Engineer: A lone tyrosine stands among the leucines and alanines of this site on thymidylate kinase from Micromonosporaceae. We start with a 65-residue minibinder.

Target: MILAVEGLDGVGKTTVSRLLAARLNAAHVALPPPELLLRTTALLRRHDSLARYLYYLSAAAATDVVAQSGVLVVADRYVASAHALHLHVAGEAAQILRDLPLPAPTLTVYLTADEQSRRARLNGRATPLDPFEKALNDSEPFRTAVARRLRSGPNTHVIDTTGHAAEDVADAAVKIWDRVVHGGRDASTEH

Starting binder: MKYKDPKDGKINTFDRSDLLLMQLLNVLGVEEEEQQETVNQIDTGSEKEIIELLRKYVKQMKENQ

Predicted complex (target, then binder):
């Protein structure tokens, strides 16, 4: 089973997903490690955007392989991020990548924050923005399109993080997860 | 990619692009003995060659469902 945590940069995905993994006794898996994508391959040098998209999907597939081993996974980004962060990639190869039959997560928790809070968290981050993060944050139309795609998958629940501690966000997400996991079995009549 | 297995506390790592790409090929049903050559073809191939490989495996996976 996979609990995916999705959202724009600066909404607190990493902190919330780590708290969720601890509370659920799950593996925390982040997608993708930027260090891997920055490593030189012949494909990256020729087809930078297509190569990034392919490796995002490959990291999502690796996350699925971990979950299929019987380990509960909390994913800090998953398939929705792979597609949403590559909406700008054109061509026939990108169309095939969009249609790859990767599995859906059991639940997606989509984290939001108001733009002021989100930007403040990004500006406080020790790691500088990479060129893709900069492009996303410099274009409201692109950021809006990415956010819409991140949220559009089945079994998606939205949590607004504005003004809430990460612990309270994680507690809310655990309650949703427990409802989803028990709702397909002999669940009690509780609301 | 790095994670801690909650069952035994082992740290597991996918830290190479070829290892990650093999996981995608595994999900697409590419046979283990074919995976490394397919990774090499993708890494060195033209966009058209990559398209043909991806279409082949998506079609094969759908036929095996």
């Amino acid at each position: 089973m996979i609990l995916a945590v999705e959202g724009l940069d600066g909404v607190g995905k990493t902190t919330v997903s780590r708290l969720l993994a601890a509370r659920l006794n799950a593996a925390h898996v982040a997608l993708p490690p930027p260090e891997l994508l920055l490593r030189t391959t012949a494909l990256l040098r020729r087809h930078d955007s297509l190569a990034r998209y392919l490796y995002y999907l490959s990291a999502a597939a690796a996350t699925d392989v971990v979950a299929q081993s019987g380990v509960l996974v909390v994913a800090d980004r998953y398939v929705a991020s792979a597609h949403a962060l590559h909406l700008h990639v054109a061509g026939e190869a990108a169309q095939i990548l969009r249609d790859l039959p990767l599995p859906a997560p059991t639940l997606t928790v989509y984290l939001t924050a108001d733009e002021q809070s989100r930007r403040a968290r990004l500006n406080g981050r020790a790691t500088p923005l990479d060129p893709f993060e900069k492009a996303l944050n410099d274009s409201e139309p692109f950021r809006t399109a990415v956010a819409r795609r991140l949220r559009s998958g089945p079994n998606t629940h939205v949590i607004d993080t504005t003004g809430h501690a990460a612990e309270d966000v994680a507690d809310a997400a655990v309650k949703i997860w427990d409802r989803v996991v028990h709702g397909g079995r002999d669940a009690s009549t509780e609301h | 990619m790095k994670y801690k297995d909650p069952k035994d506390g082992k740290i597991n790592t996918f830290d190479r692009s070829d290892l990650l790409l093999m996981q995608l090929l595994n999900v697409l049903g590419v046979e283990e003995e074919e995976q490394q050559e397919t990774v090499n073809q993708i890494d060195t191939g033209s966009e058209k060659e990559i398209i043909e490989l991806l279409r082949k495996y998506v079609k094969q996976m759908k036929e095996n469902q």

Analyst: All structures here are computed, as is every verdict on binding, and nothing is measured. Each variant is compared with the template, the best design so far.

Engineer: Take L to R at position 28, where the binder's first helix grazes target L100. Is that a better binder?

Analyst: No, it is predicted to be far poorer, with no dependable pose. A long, charged side chain probably suits this greasy edge badly.

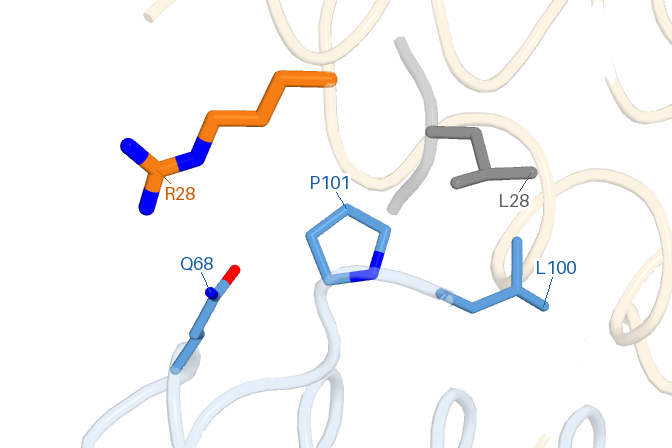
L to R at position 28, overlaid on the earlier pose near target Q68, L100 and P101, with the old side chain gray, the new orange and the target blue. Throughout, dashed lines are the polar contacts of just the one model drawn; the text follows the consensus of the predictions, so the two can differ.

Engineer: Do P to A at position 6 and F to E at position 14 reduce affinity? The proline rests on target N25, A26, A27 and V71, the phenylalanine on A62.

Analyst: Yes, predicted affinity drops sharply. The binder shifts, its A6 has no lasting contact, and its E14 only brushes target R39. Either substitution could be responsible.

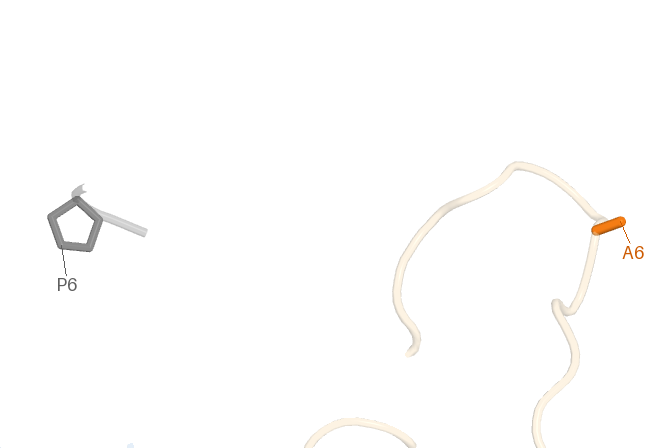
P to A at position 6, with the old binder overlaid on the new pose.

Engineer: Does L to K at position 20 improve binding? That leucine lies against target L36, S58 and A59.

Analyst: No, modelled binding is much worse, and no convincing pose emerges. Burying a charge in this largely nonpolar patch is probably costly.

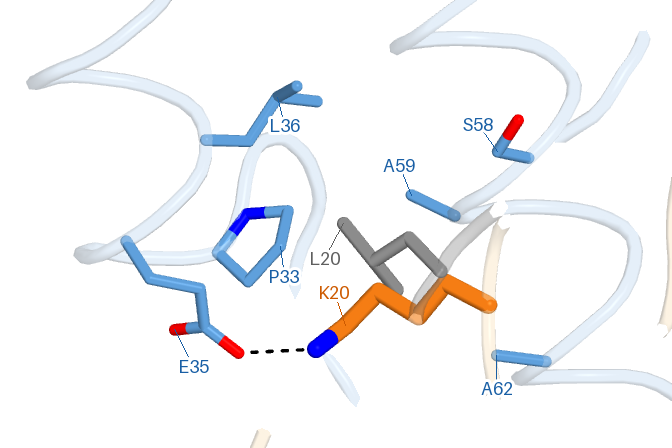
L to K at position 20, near target P33, E35, L36, S58, A59 and A62.

Engineer: Should I worry about L to E at position 21, which leans on target L54?

Analyst: Yes, binding is predicted to worsen greatly, with no reliable placement. A carboxylate is likely a poor partner for the target's leucine.

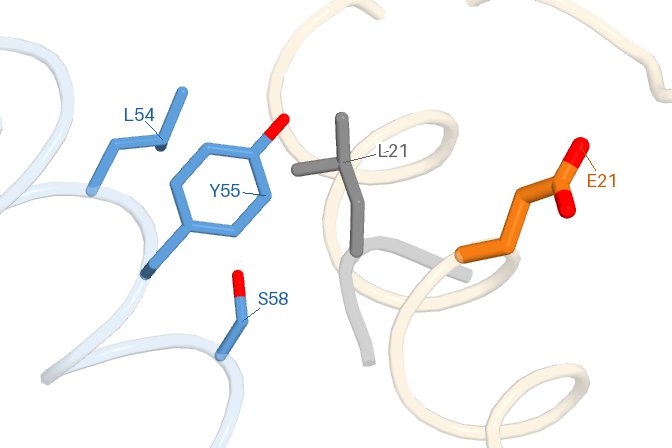
L to E at position 21, overlaid on the earlier pose near target L54, Y55 and S58.

Engineer: Better or worse with Y to W at position 3 and L to A at position 54? The tyrosine covers target A27, V29 and V66, and the leucine meets I96.

Analyst: Far worse, by prediction. The tryptophan keeps the same partners, while the alanine hardly reaches target I96. Lost packing may matter, but the pair cannot be separated.

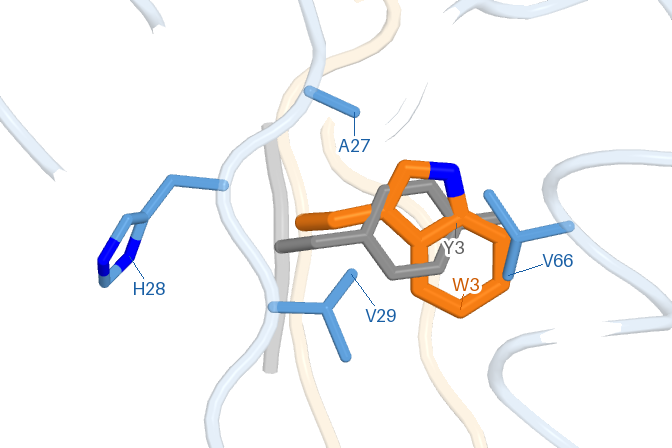
Y to W at position 3, near target A27, H28, V29 and V66.

Engineer: Do K to T at position 2 and K to L at position 7 make a better binder? The first lysine skims target H28, the second S69, G70 and V71.

Analyst: No, the two designs are predicted to be on par. The threonine still skims target H28, and the leucine grazes N25. Both positions seem peripheral.

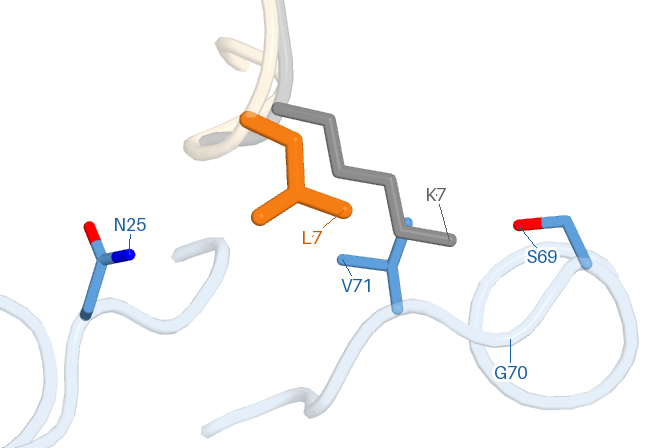
K to L at position 7, near target N25, S69, G70 and V71.

Engineer: Does affinity fall with D to N at position 5 and S to G at position 17? The aspartate brushes target V71, and the serine sits against Y55.

Analyst: No, computed affinity seems steady. The asparagine still brushes target V71, and the glycine just reaches T40, so the serine's contact appears dispensable.

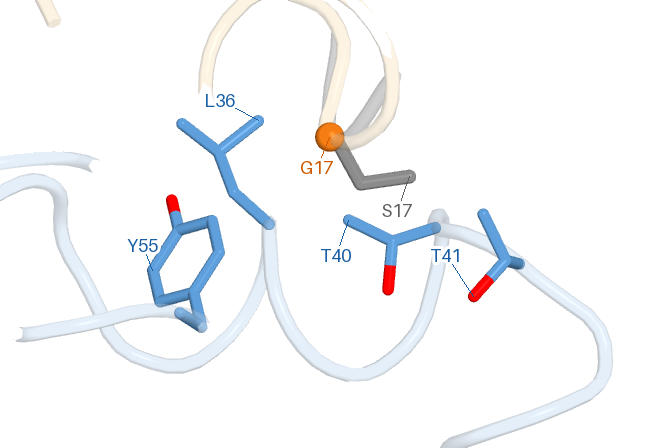
S to G at position 17, near target L36, T40, T41 and Y55.

Engineer: Does L to I at position 54 improve binding? The binder's leucine still meets target I96.

Analyst: No, predicted binding falls steeply. The isoleucine settles against the target's own L54, and binder I51 loses target E92. Branching nearer the backbone may disturb this helix's fit.

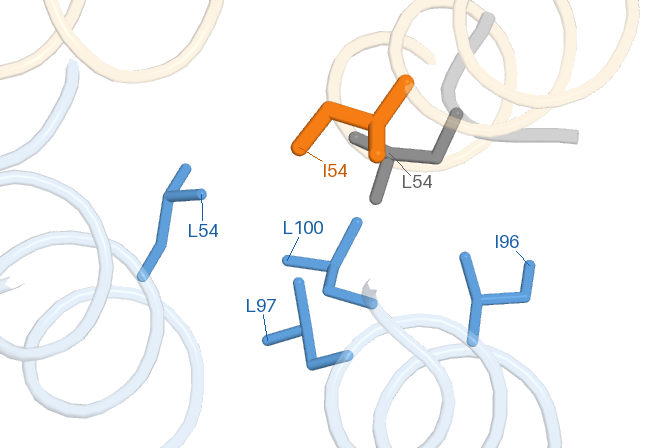
L to I at position 54, near target L54, I96, L97 and L100.

Engineer: Might P to V at position 6 wreck binding? That is the proline on target N25 through A27 and V71.

Analyst: Yes, binding is expected to suffer badly. The valine finds no stable partner, the binder moves, and its M1 and Y3 leave target V29. Alanine also came with a shift, suggesting that proline's rigid ring holds the loop in place.

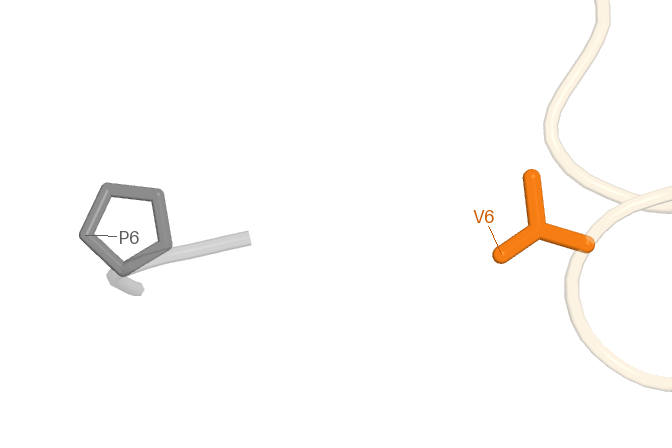
P to V at position 6, with the old binder overlaid on the new pose.

Engineer: Better or worse with Y to F at position 3, the ring on target A27, V29 and V66?

Analyst: Far better in the prediction, so this becomes the template. The ring keeps target V29 and V66 and trades A27 for T63 and V73. Without the hydroxyl, it can probably nestle into this mostly nonpolar pocket with no polar group to satisfy.

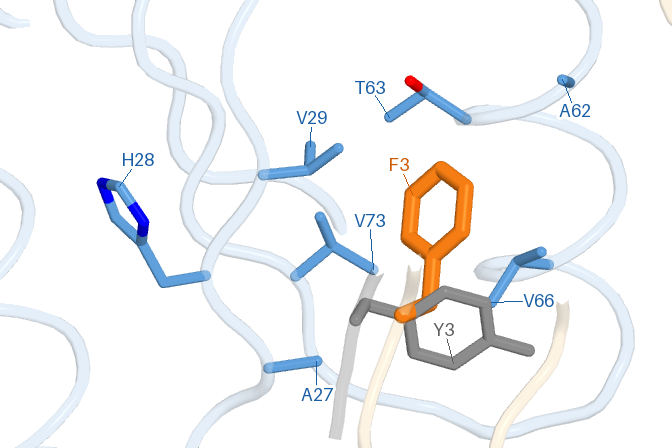
Y to F at position 3, near target A27, H28, V29, A62, T63, V66 and V73.

Engineer: Is I to D at position 42 a better binder? The isoleucine only lightly touches target L43 and L54.

Analyst: No, it is predicted to be much poorer and has no trustworthy pose. Such light contacts hardly explain that. Perhaps the isoleucine supports the binder's fold, or a charge is unwelcome beside two leucines.

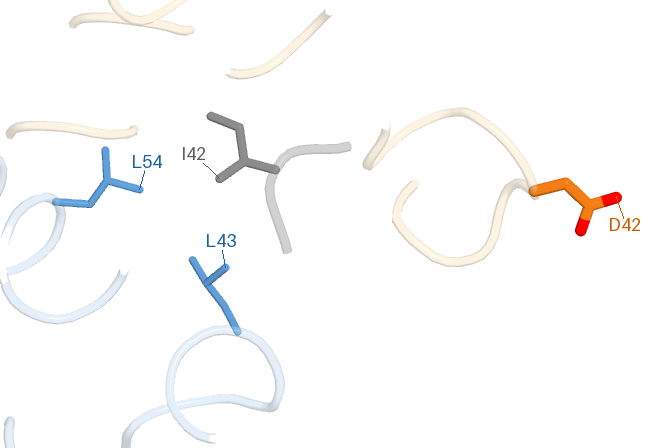
I to D at position 42, overlaid on the earlier pose near target L43 and L54.

Engineer: Do N to Y at position 12 and R to D at position 16 reduce affinity? The asparagine rests on target V66, and the arginine grazes L36.

Analyst: No, predicted affinity rises, and both join the template. The tyrosine spans target V66, S69 and V71, while the aspartate scarcely touches E35. The ring's wider coverage is a plausible cause, but neither substitution is tried alone.

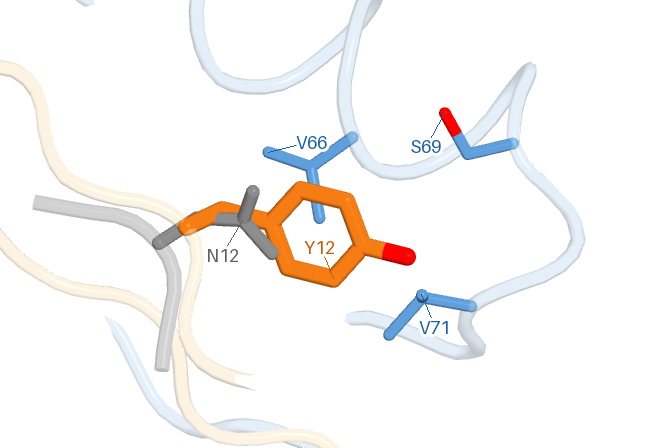
N to Y at position 12, near target V66, S69 and V71.

Engineer: Does F to K at position 3 help binding? The phenylalanine sits among target V29, T63, V66 and V73.

Analyst: No, modelled binding is far worse. The lysine holds no consistent contact, and the binder slides, its M1 losing target P33, E35 and A59. The pocket apparently needs an uncharged ring.

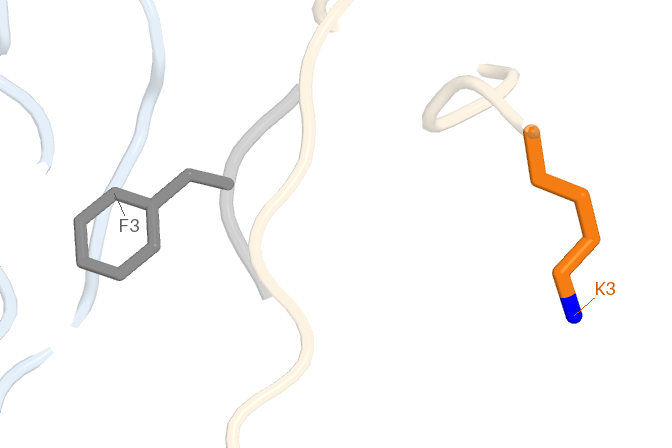
F to K at position 3, with the old binder overlaid on the new pose.

Engineer: Should D to Q at position 43 worry me? In this template, the aspartate has a backbone hydrogen bond to target R46.

Analyst: No, it is expected to enhance binding, and the template takes it on. The glutamine keeps that bond and adds hydrogen bonds to target Y55 and the backbone of L43. Its longer reach and ability to donate hydrogen bonds probably help.

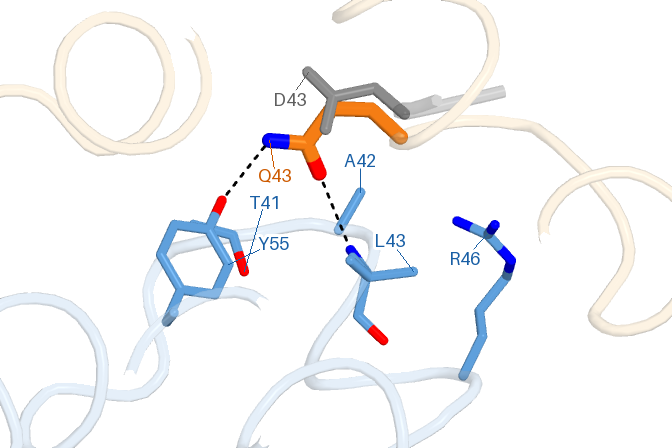
D to Q at position 43, near target T41, A42, L43, R46 and Y55.

Engineer: Better or worse with D to S at position 15 and L to Y at position 24? The aspartate brushes target E35, and the leucine lies on L54 and S58.

Analyst: Much worse, as computed, with no credible pose. Tyrosine may crowd the helix face, though the serine could also contribute.

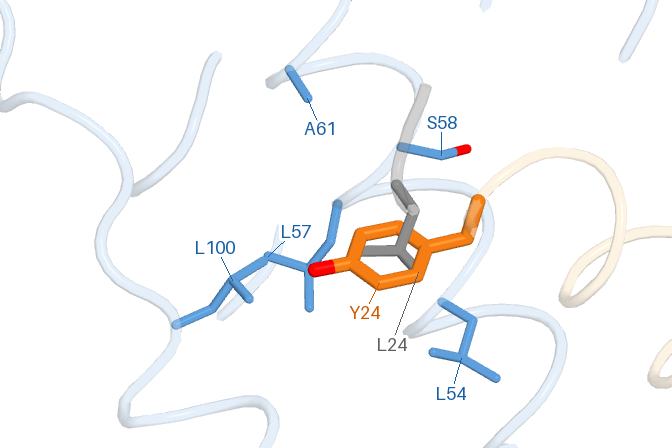
L to Y at position 24, near target L54, L57, S58, A61 and L100.

Engineer: Is L to E at position 54 a better binder? The binder's leucine now rests on the target's L54.

Analyst: No, it is predicted to be far poorer. The glutamate lies against target A93 and L97, while binder S17 and L20 lose contacts. Together with the isoleucine result, this suggests that both leucine's shape and its nonpolar character matter.

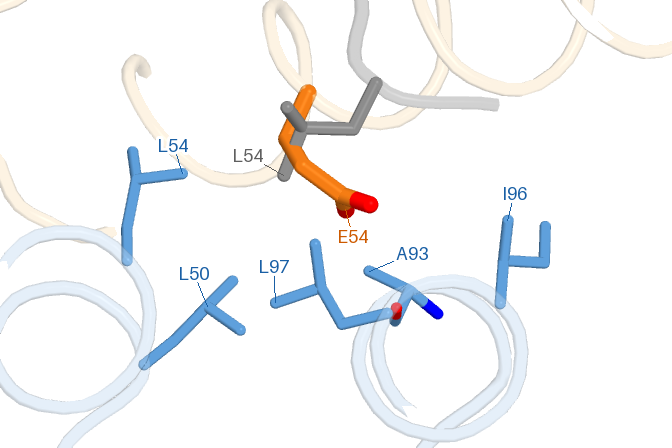
L to E at position 54, near target L50, L54, A93, I96 and L97.

Engineer: Which design comes out best overall?

Analyst: The one with F3, Y12, D16 and Q43. It is predicted to bind far better than the start, with a confidently modelled interface.

Final binder: MKFKDPKDGKIYTFDDSDLLLMQLLNVLGVEEEEQQETVNQIQTGSEKEIIELLRKYVKQMKENQ

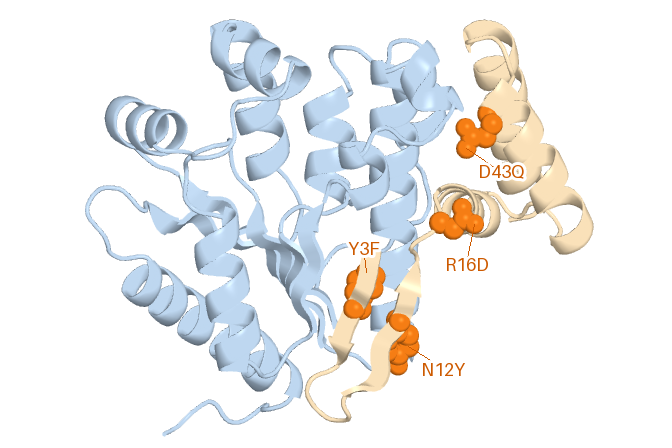
The final complex, with the target pale blue, the binder pale orange and the substituted side chains as orange spheres.

Engineer: So what does this target want?

Analyst: The predictions favor broad nonpolar packing with a few well-placed hydrogen bonds. On the binder's strand side, that means phenylalanine at 3 among target V29, T63, V66 and V73, and proline at 6. Tyrosine at 12, favored alongside aspartate at 16, covers target V66 and V71 and hydrogen-bonds to S69.

On the helices, they favor leucines at binder positions 20, 21, 24, 28 and 54, facing target L54, Y55, S58 and L100, though the evidence at 24 comes from a paired substitution. They also favor isoleucine at 42, and glutamine at 43 reaching target Y55.

Binder positions 2, 5, 7 and 17 appear tolerant. The predictions argue against charges at 3, 20, 21, 28, 42 and 54, against replacing the proline, and against assuming isoleucine can stand in for leucine.